The target is a JAB domain-containing protein, or possibly one domain of it.

Target sequence: MFQIEGKVEASLIMLMKDALPNEVGGIIVREREVHVLHNHSEHPHDEFLFYLSELKTAVLHYQVPLDRINEDVILWHTHPAGLIGPSRKDMQNRTPLKHHLVLTHVDGNLVPTWY

Starting antibody Fv, with heavy and light chains each numbered sequentially: VH: EVQLVESGGGLIQPGGSLRLSCVVSGFTSDLYTDSWIRQAPGKGLEWVSVIDNAGSTSYADSVKGRFTISRDSSQNTLYLQMNSLRAEDTAVYYCARIDLLQIAWGQGTLVTVSS VL: DIQMTQSPSPLSASVGDRVTITCQASQDVSGLLNWYQQKPGKAPKLLIHDASNLAAGVPSRFSGSGSGTDFTFTISSLQPEDIATYYCQQYYRPPYTFGGGTKVEIK

Folding the sequences together gives this model.
């Protein structure tokens, strides 16, 4: 099971803090590369929405083969206001990608919830 | 196999209204973006409007305020409500759907705006 | 908005010729550039996606290349059935703009 630690954890915490009070998200590729997707939501403090074209661009950049996308790509976003787990909006916006990860900020730490 | 079928085109006088429909079948992805594209007789392709999987919409300046894109996800149907039609709106209107793997277009429906 | 400038338009060539069409974006589109073929009275058909990837069922004489802002579409040996108008499209950011089109005709 992938554990959020080390360089990846440090990157995610920094990205979350830099985006406050807004949600930030993107992909993690091969459990190593953290990539941000632009949040185009009109309500970014409690919603993360990305352009499909940017996700496709990131997959191309990291040279992820189509048959490896579900193995190599984790779609993540943050809940800086402390909501643990996916919101109703997150479940409504869930993609066919295998791995969805929400990262809740609790007392300076990230609490991961897979959904 | 993904299929998109447009309907609702026809002859209308300037100032009139039409509603176009696009029925999508054979599509299994939950992450997609739907567009309307038009082509005036003898002219090139022009993007008209987009709606993403979360319902966020965008419009070409030439139609903004007059056209409304929407969809009924339960029936896999995309709509374009066209109000205050003008002669320059005369075109074949295509619907298109894009996900990570494919780009699919309908066959088009003709809208003619003429006195 | 990202402007797409396509050239040449139009183009006349002989059967068997190598045909090259270029598309220039006003800003970097990260390789999210498609090429379509459109025959009269028909919907556009996707030939090349993401600059260089051949769509399923498309003959290997069609190819694409390029990155950043400059993209090239090539037909290695023009066939009579390739008479059509060809369009590029960026889909990096809305509006997902098209090039002006290149009508390819046989001499």
């Amino acid at each position: 099971m992938f554990q959020i630690e080390g360089k990846v954890e440090a990157s995610l915490i920094m990205l979350m803090k830099d985006a406050l009070p807004n949600e930030v998200g993107g992909i993690i590729v091969r459990e190593r590369e953290v990539h941000v997707l632009h949040n185009h939501s009109e309500h970014p403090h409690d919603e993360f929405l990305f352009y499909l074209s940017e996700l496709k661009t990131a997959v191309l950049h990291y040279q992820v083969p189509l048959d490896r996308i579900n193995e190599d790509v984790i779609l993540w976003h943050t809940h800086p206001a402390g909501l643990i787990g996916p919101s109703r909006k997150d479940m409504q916006n869930r993609t066919p990608l295998k791995h969805h990860l929400v990262l809740t900020h609790v007392d300076g730490n990230l609490v991961p919830t897979w959904y | 196999e993904v299929q998109l079928v447009e309907s609702g085109g026809g002859l209308i006088q300037p100032g009139g209204s039409l509603r176009l429909s696009c029925v999508v079948s054979g599509f299994t992805s939950d992450l997609y973006t739907d567009s309307w594209i038009r082509q005036a007789p003898g002219k090139g392709l022009e993007w008209v409007s987009v709606i993403d999987n979360a319902g966020s919409t965008s419009y070409a300046d030439s139609v903004k305020g007059r056209f409304t894109i929407s969809r009924d996800s339960s029936q896999n149907t995309l709509y374009l409500q066209m109000n205050s039609l003008r002669a320059e709106d005369t075109a074949v209107y295509y619907c298109a759907r894009i996900d990570l793997l494919q780009i699919a277009w309908g066959q088009g429906t003709l809208v003619t705006v003429s006195s | 908005d990202i402007q797409m400038t396509q050239s040449p338009s139009p183009l006349s060539a002989s059967v068997g010729d190598r045909v090259t069409i270029t598309c220039q974006a006003s800003q970097d589109v990260s390789g999210l550039l498609n090429w379509y073929q459109q025959k009269p009275g028909k919907a556009p058909k996707l030939l090349i996606h993401d600059a260089s990837n051949l769509a399923a069922g498309v003959p290997s004489r069609f190819s694409g290349s390029g990155s950043g802002t400059d993209f090239t579409f090539t037909i290695s040996s023009l066939q009579p059935e390739d008479i059509a108008t060809y369009y590029c499209q960026q889909y990096y950011r809305p509006p997902y703009t098209f090039g002006g089109g290149t009508k390819v005709e046989i001499k």

All structures and changes in binding here come from computation, not measurement.

## Trial 1

The replacements are heavy Tyr32→Val, where the tyrosine grazes target Leu52, and light His49→Ile, at a framework position with no lasting target contact. Together they yield a far tighter predicted binder and become the running best. Val32 still grazes Leu52 and Ile49 brushes target Leu66, while heavy Leu101 now meets target Ile69 and light Asn53 meets Leu66. The antibody may settle better against this hydrophobic patch, though neither replacement can be credited alone.

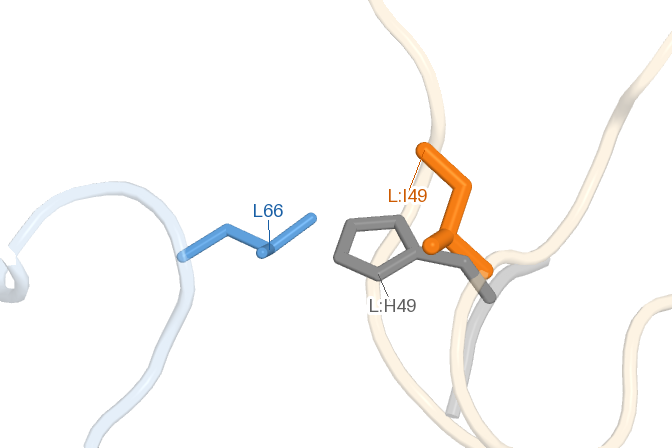
Light His49→Ile near target Leu66, with the old binder laid onto the new pose (old side chain gray, new orange, target blue). In every panel, a dashed line is a polar contact in that particular model; the text goes by what most predictions agree on, which may be fewer bonds.

## Trial 2

Heavy Ala54→Val alters a CDR-H2 residue resting against target Leu49 and Tyr51. The predicted binding call is no change, so Ala54 stays. Valine touches the same residues, and heavy Asp52 moves against Tyr51. The added methyl groups apparently fit but bury little more surface.

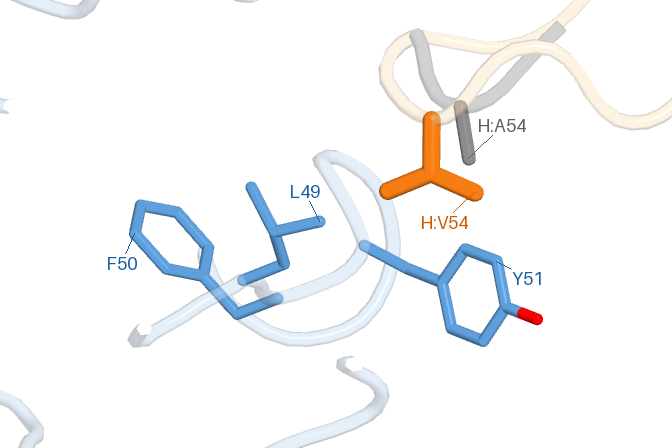
Heavy Ala54→Val with target Leu49, Phe50 and Tyr51.

## Trial 3

Heavy Leu31→Trp is paired with light Tyr91→Glu. The CDR-H1 leucine lies against target Phe50, Leu52 and Thr95, and the CDR-L3 tyrosine against target Lys56. The variant is predicted to perform on par with the running best and is not kept. Trp31 extends to target Tyr51, Leu55 and Pro96, but Glu91 only skims Ser53 and Lys56, forming no salt bridge. Heavy Leu100 also loses its backbone hydrogen bond to Lys56, so gains and losses may cancel.

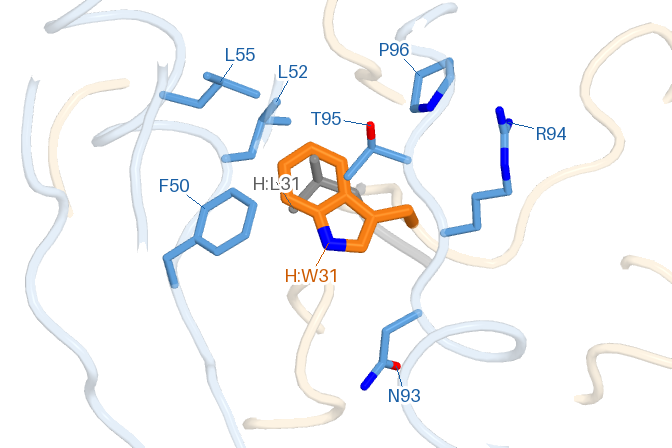
Heavy Leu31→Trp with target Phe50, Leu52, Leu55, Thr95 and Pro96.

## Trial 4

Heavy Asp30→Asn changes a CDR-H1 residue in faint contact with target Asn93. The replacement stabilizes the modelled complex and joins the running best. Asn30 hydrogen-bonds to the backbone of target Gln92, and heavy Ser29 and Leu101 both reach target Pro96. A neutral amide, able to donate a hydrogen bond, probably suits this spot better than a negative charge.

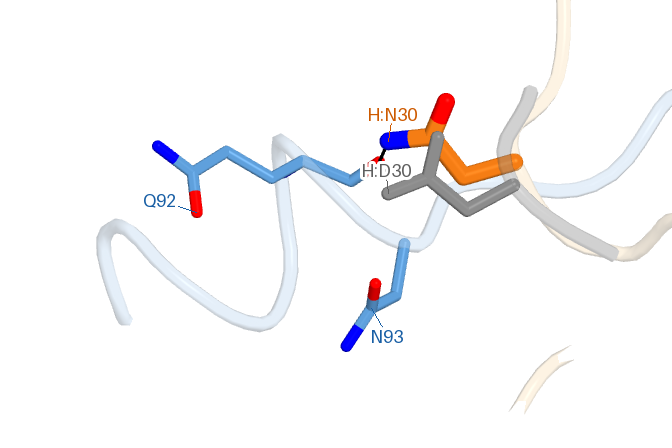
Heavy Asp30→Asn with target Gln92 and Asn93.

## Trial 5

Heavy Val32→Leu comes with light Leu32→Trp. The valine grazes target Leu52, while the CDR-L1 leucine sits against Ser53, Lys56 and Leu60 on a target helix. The pair yields a far looser predicted binder and is dropped. Heavy Leu32 still only grazes Leu52, light Trp32 adds target Thr57, and the bond from the heavy Leu100 backbone to Lys56 disappears. Tryptophan may crowd the helix, but its effect is not isolated.

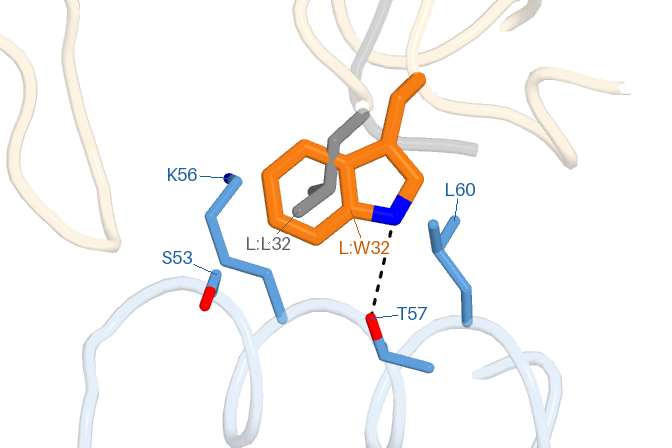
Light Leu32→Trp with target Ser53, Lys56, Thr57 and Leu60.

## Trial 6

The replacements are heavy Asp52→Tyr and heavy Leu100→Phe. Asp52 brushes target Tyr51. Leu100, in CDR-H3, nestles among target Leu52, Leu55, Ile69, Pro96 and Leu97, with its backbone bonded to Lys56. The predicted binding call is a large loss, and both are discarded. The variant has no reliable placement on the target, so its contacts cannot be read. A rigid ring may not fit the leucine's pocket, or Tyr52 may be responsible.

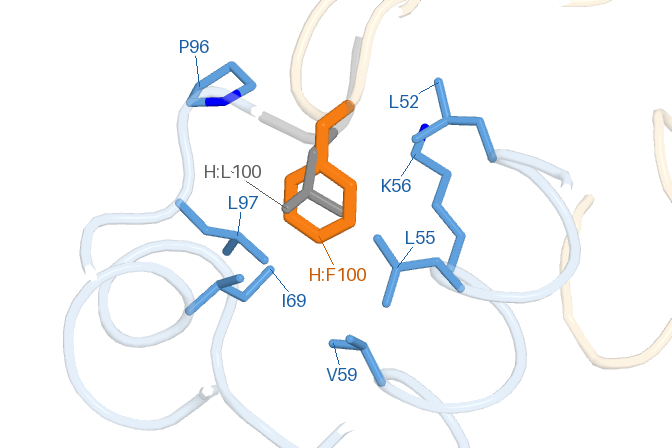
Heavy Leu100→Phe with target Leu52, Leu55, Lys56, Ile69, Pro96 and Leu97.

## Trial 7

Light Asn53→Arg changes a CDR-L2 residue that touches target Leu66 and hydrogen-bonds to its backbone. The variant is predicted to perform worse than the running best, so Asn53 stays. Arginine still touches Leu66, but the hydrogen bond is gone, as is light Ile49's contact with that leucine. The short amide probably reaches the backbone in a way the long, charged side chain cannot.

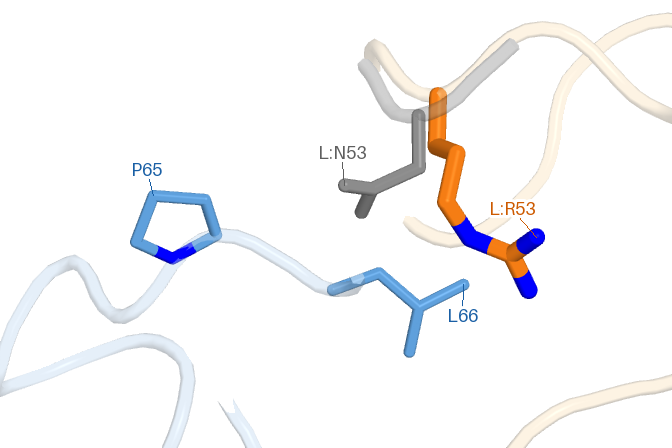
Light Asn53→Arg with target Pro65 and Leu66.

## Trial 8

Heavy Ser29→Ile accompanies heavy Asn30→Arg. Ser29 bonds to the backbone of target Arg94 and touches Thr95 and Pro96, while Asn30 bonds to the backbone of target Gln92. The pair leaves predicted stability essentially unchanged and is not adopted. Ile29 makes no lasting contact, and Arg30 leans on target Asn93. Both hydrogen bonds seem dispensable, so the benefit in trial 4 may owe more to removing the negative charge.

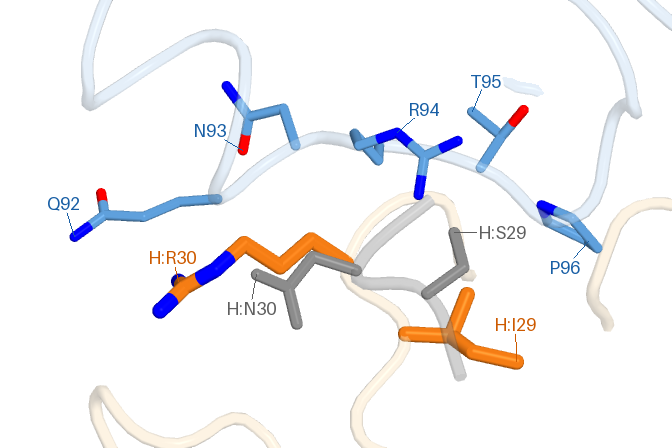
Heavy Ser29→Ile and Asn30→Arg with target Gln92 through Pro96.

## Trial 9

Heavy Leu31→Met is combined with light Asp50→Met. Leu31 contacts target Phe50, Leu52 and Thr95, and Asp50, in CDR-L2, forms a salt bridge with target Lys56 and touches Leu60. The combination yields a much looser predicted binder and is set aside. Met31 keeps the leucine's partners and adds target Asn93, whereas Met50 retains only Leu60. Heavy Ser29 and Leu101 also slip off target Pro96. The lost salt bridge is the likeliest cause, though it is not tested alone.

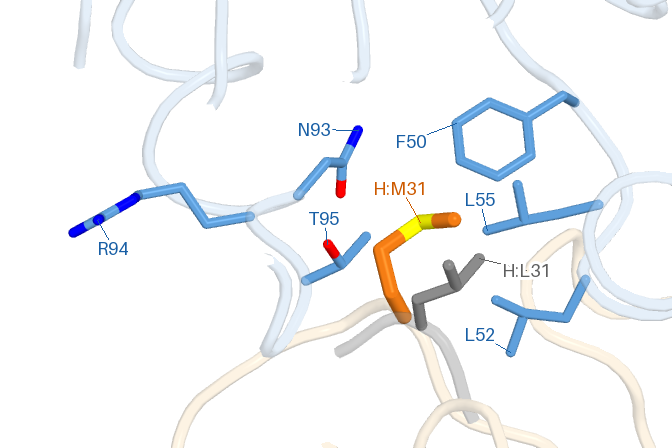
Heavy Leu31→Met with target Phe50, Leu52, Asn93 and Thr95.

## Trial 10

The replacements are heavy Ser29→Asn and heavy Ile98→Val. Ser29 engages the target's Arg94–Pro96 loop, and Ile98, in CDR-H3, skims target Leu52 and Lys56. The predicted binding call is no change, and neither is kept. Asn29 retains only Pro96, Val98 settles against Leu52, and light Ile49 leaves target Leu66. Position 29 again appears tolerant.

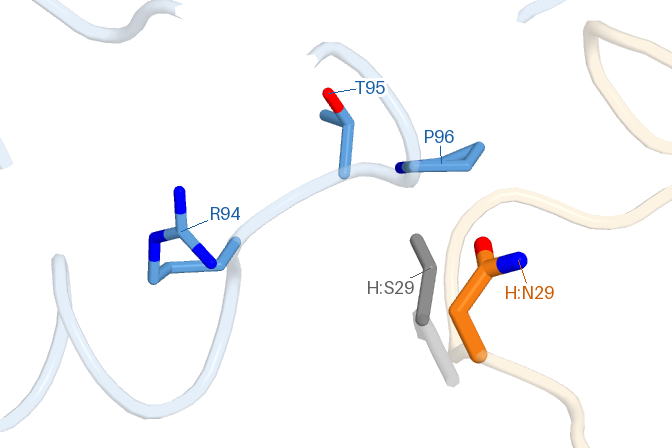
Heavy Ser29→Asn with target Arg94, Thr95 and Pro96.

## Trial 11

Heavy Asp52→Phe is paired with light Tyr92→Arg. The aspartate brushes target Tyr51, and the CDR-L3 tyrosine grazes target Ser53 and Thr57. The variant is predicted to perform far worse than the running best and is dropped. Phe52 lies against Tyr51 and Arg92 keeps the tyrosine's faint contacts. However, heavy Asn53 loses its hydrogen bond to the backbone of target Leu52, and heavy Leu101 leaves target Pro96. The ring may displace its CDR-H2 neighbor, or a positive charge may be unwelcome near target Lys56.

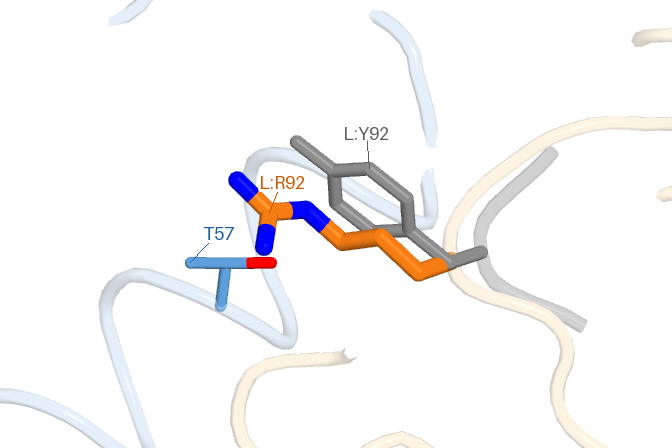
Light Tyr92→Arg with target Thr57.

## Trial 12

Heavy Ala54→Leu comes with heavy Leu101→Phe. Ala54 touches target Leu49 and Tyr51, and Leu101, in CDR-H3, touches target Ile69 and Pro96. The pair stabilizes the modelled complex and enters the running best. Leu54 additionally reaches target Phe50, and Phe101 keeps the leucine's partners. Heavy Asp52 and Asn53 close against Tyr51, while heavy Ser29 lets go of target Thr95 and Pro96. Fuller cover of hydrophobic surface is a plausible reason, though the two contributions cannot be separated.

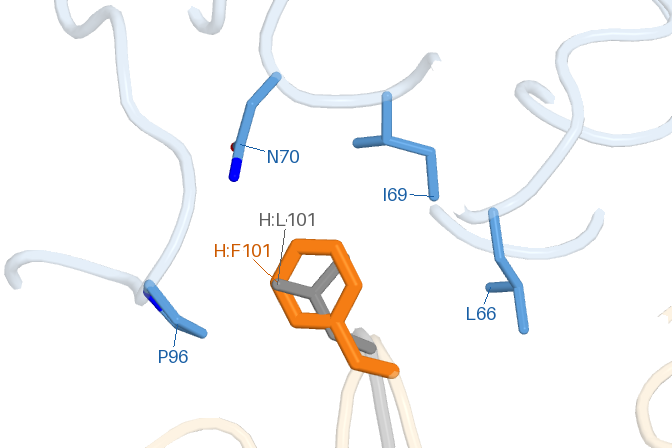
Heavy Leu101→Phe with target Leu66, Ile69, Asn70 and Pro96.

## Trial 13

The replacements are heavy Leu54→Ile and light Leu32→Val. The heavy leucine covers target Leu49, Phe50 and Tyr51, and the light leucine meets target Ser53, Lys56 and Leu60. They yield a looser predicted binder and are not kept. Ile54 holds the same partners and adds target His40, but Val32 only skims target Thr57 and Leu60. Valine is probably too short for the helix, which, alongside trial 5, suggests that leucine's size suits light position 32.

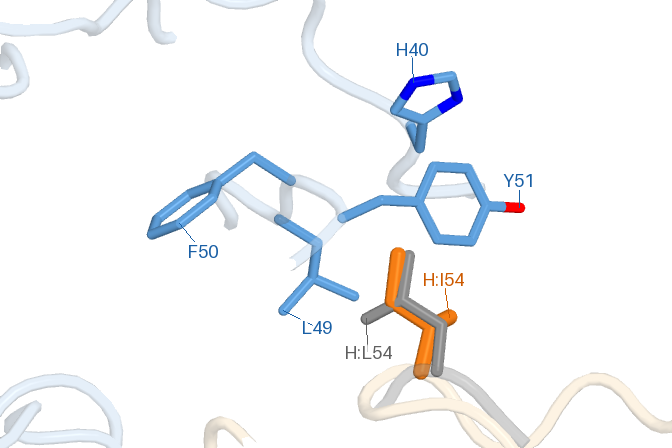
Heavy Leu54→Ile with target His40, Leu49, Phe50 and Tyr51.

## Trial 14

Light Tyr92→Asn changes a residue that now grazes only target Thr57. The predicted binding call is no change, so Tyr92 stays. Asparagine makes the same faint contact, suggesting that the ring contributes little. The predicted loss in trial 11 therefore more likely stems from heavy Phe52 or from introducing light Arg92 than from removing this tyrosine.

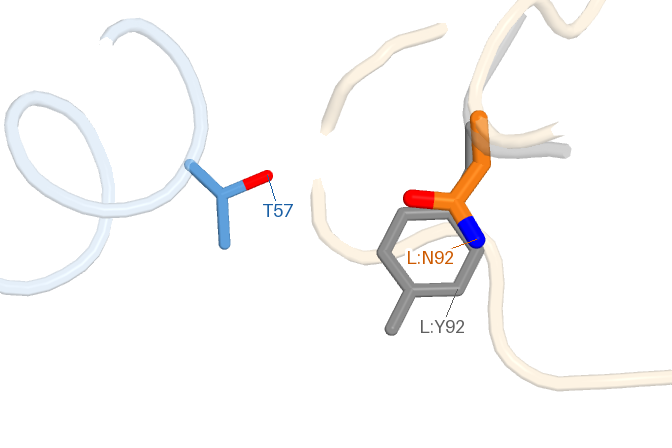
Light Tyr92→Asn with target Thr57.

## Trial 15

Heavy Asp52→Met accompanies heavy Leu100→Arg. Asp52 rests against target Tyr51, while Leu100 sits among target Leu52, Leu55, Ile69 and Leu97 and bonds through its backbone to Lys56. The variant is predicted to perform far worse than the running best and is discarded. Its position on the target is too uncertain to assign contacts. Burying a charge in a hydrophobic pocket is probably costly, but every variant lacking Asp52 also fares poorly, so either replacement could be responsible.

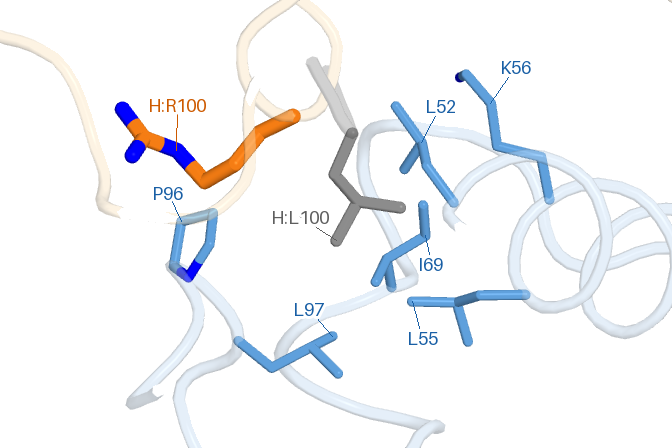
Heavy Leu100→Arg with target Leu52, Leu55, Lys56, Ile69, Pro96 and Leu97, the variant laid onto the earlier design's pose.

## The final design

The best design is that of trial 12, carrying heavy Asp30→Asn, Tyr32→Val, Ala54→Leu and Leu101→Phe, plus light His49→Ile. It is predicted to bind far better than the start, with a confidently modelled interface.

Final sequence: VH: EVQLVESGGGLIQPGGSLRLSCVVSGFTSNLVTDSWIRQAPGKGLEWVSVIDNLGSTSYADSVKGRFTISRDSSQNTLYLQMNSLRAEDTAVYYCARIDLFQIAWGQGTLVTVSS VL: DIQMTQSPSPLSASVGDRVTITCQASQDVSGLLNWYQQKPGKAPKLLIIDASNLAAGVPSRFSGSGSGTDFTFTISSLQPEDIATYYCQQYYRPPYTFGGGTKVEIK

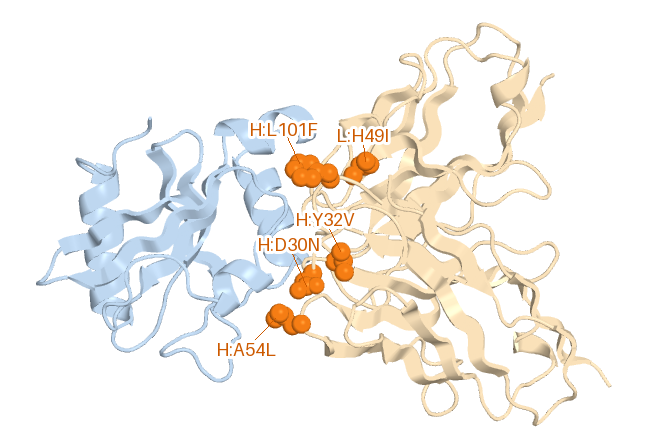
The whole final complex, with the target pale blue, the binder pale orange and side chains that differ from the start as orange spheres.

## What the target wants

The predictions favor well-fitted hydrophobic side chains on the heavy chain. Leu100 fills the pocket of target Leu52, Leu55, Ile69 and Leu97, and Phe101 covers target Ile69 and Pro96. Heavy Leu31 and Leu54 flank target Phe50. On the light chain, target Lys56 is best met by the negative charge of Asp50, with Tyr91 hydrogen-bonding to it and a medium-sized Leu32 alongside.

Short amides suit the target's exposed backbone: heavy Asn53 at Phe50 and Leu52, light Asn53 at Leu66, and heavy Asn30 at Gln92. Heavy position 29 appears flexible, and light position 92 accepts asparagine.

Single replacements argue against aspartate at heavy 30 and arginine at light 53. Paired replacements, less conclusively, argue against larger residues at heavy 52, a ring or charge at heavy 100, resizing light Leu32, arginine at light 92, and giving up the salt bridge to target Lys56.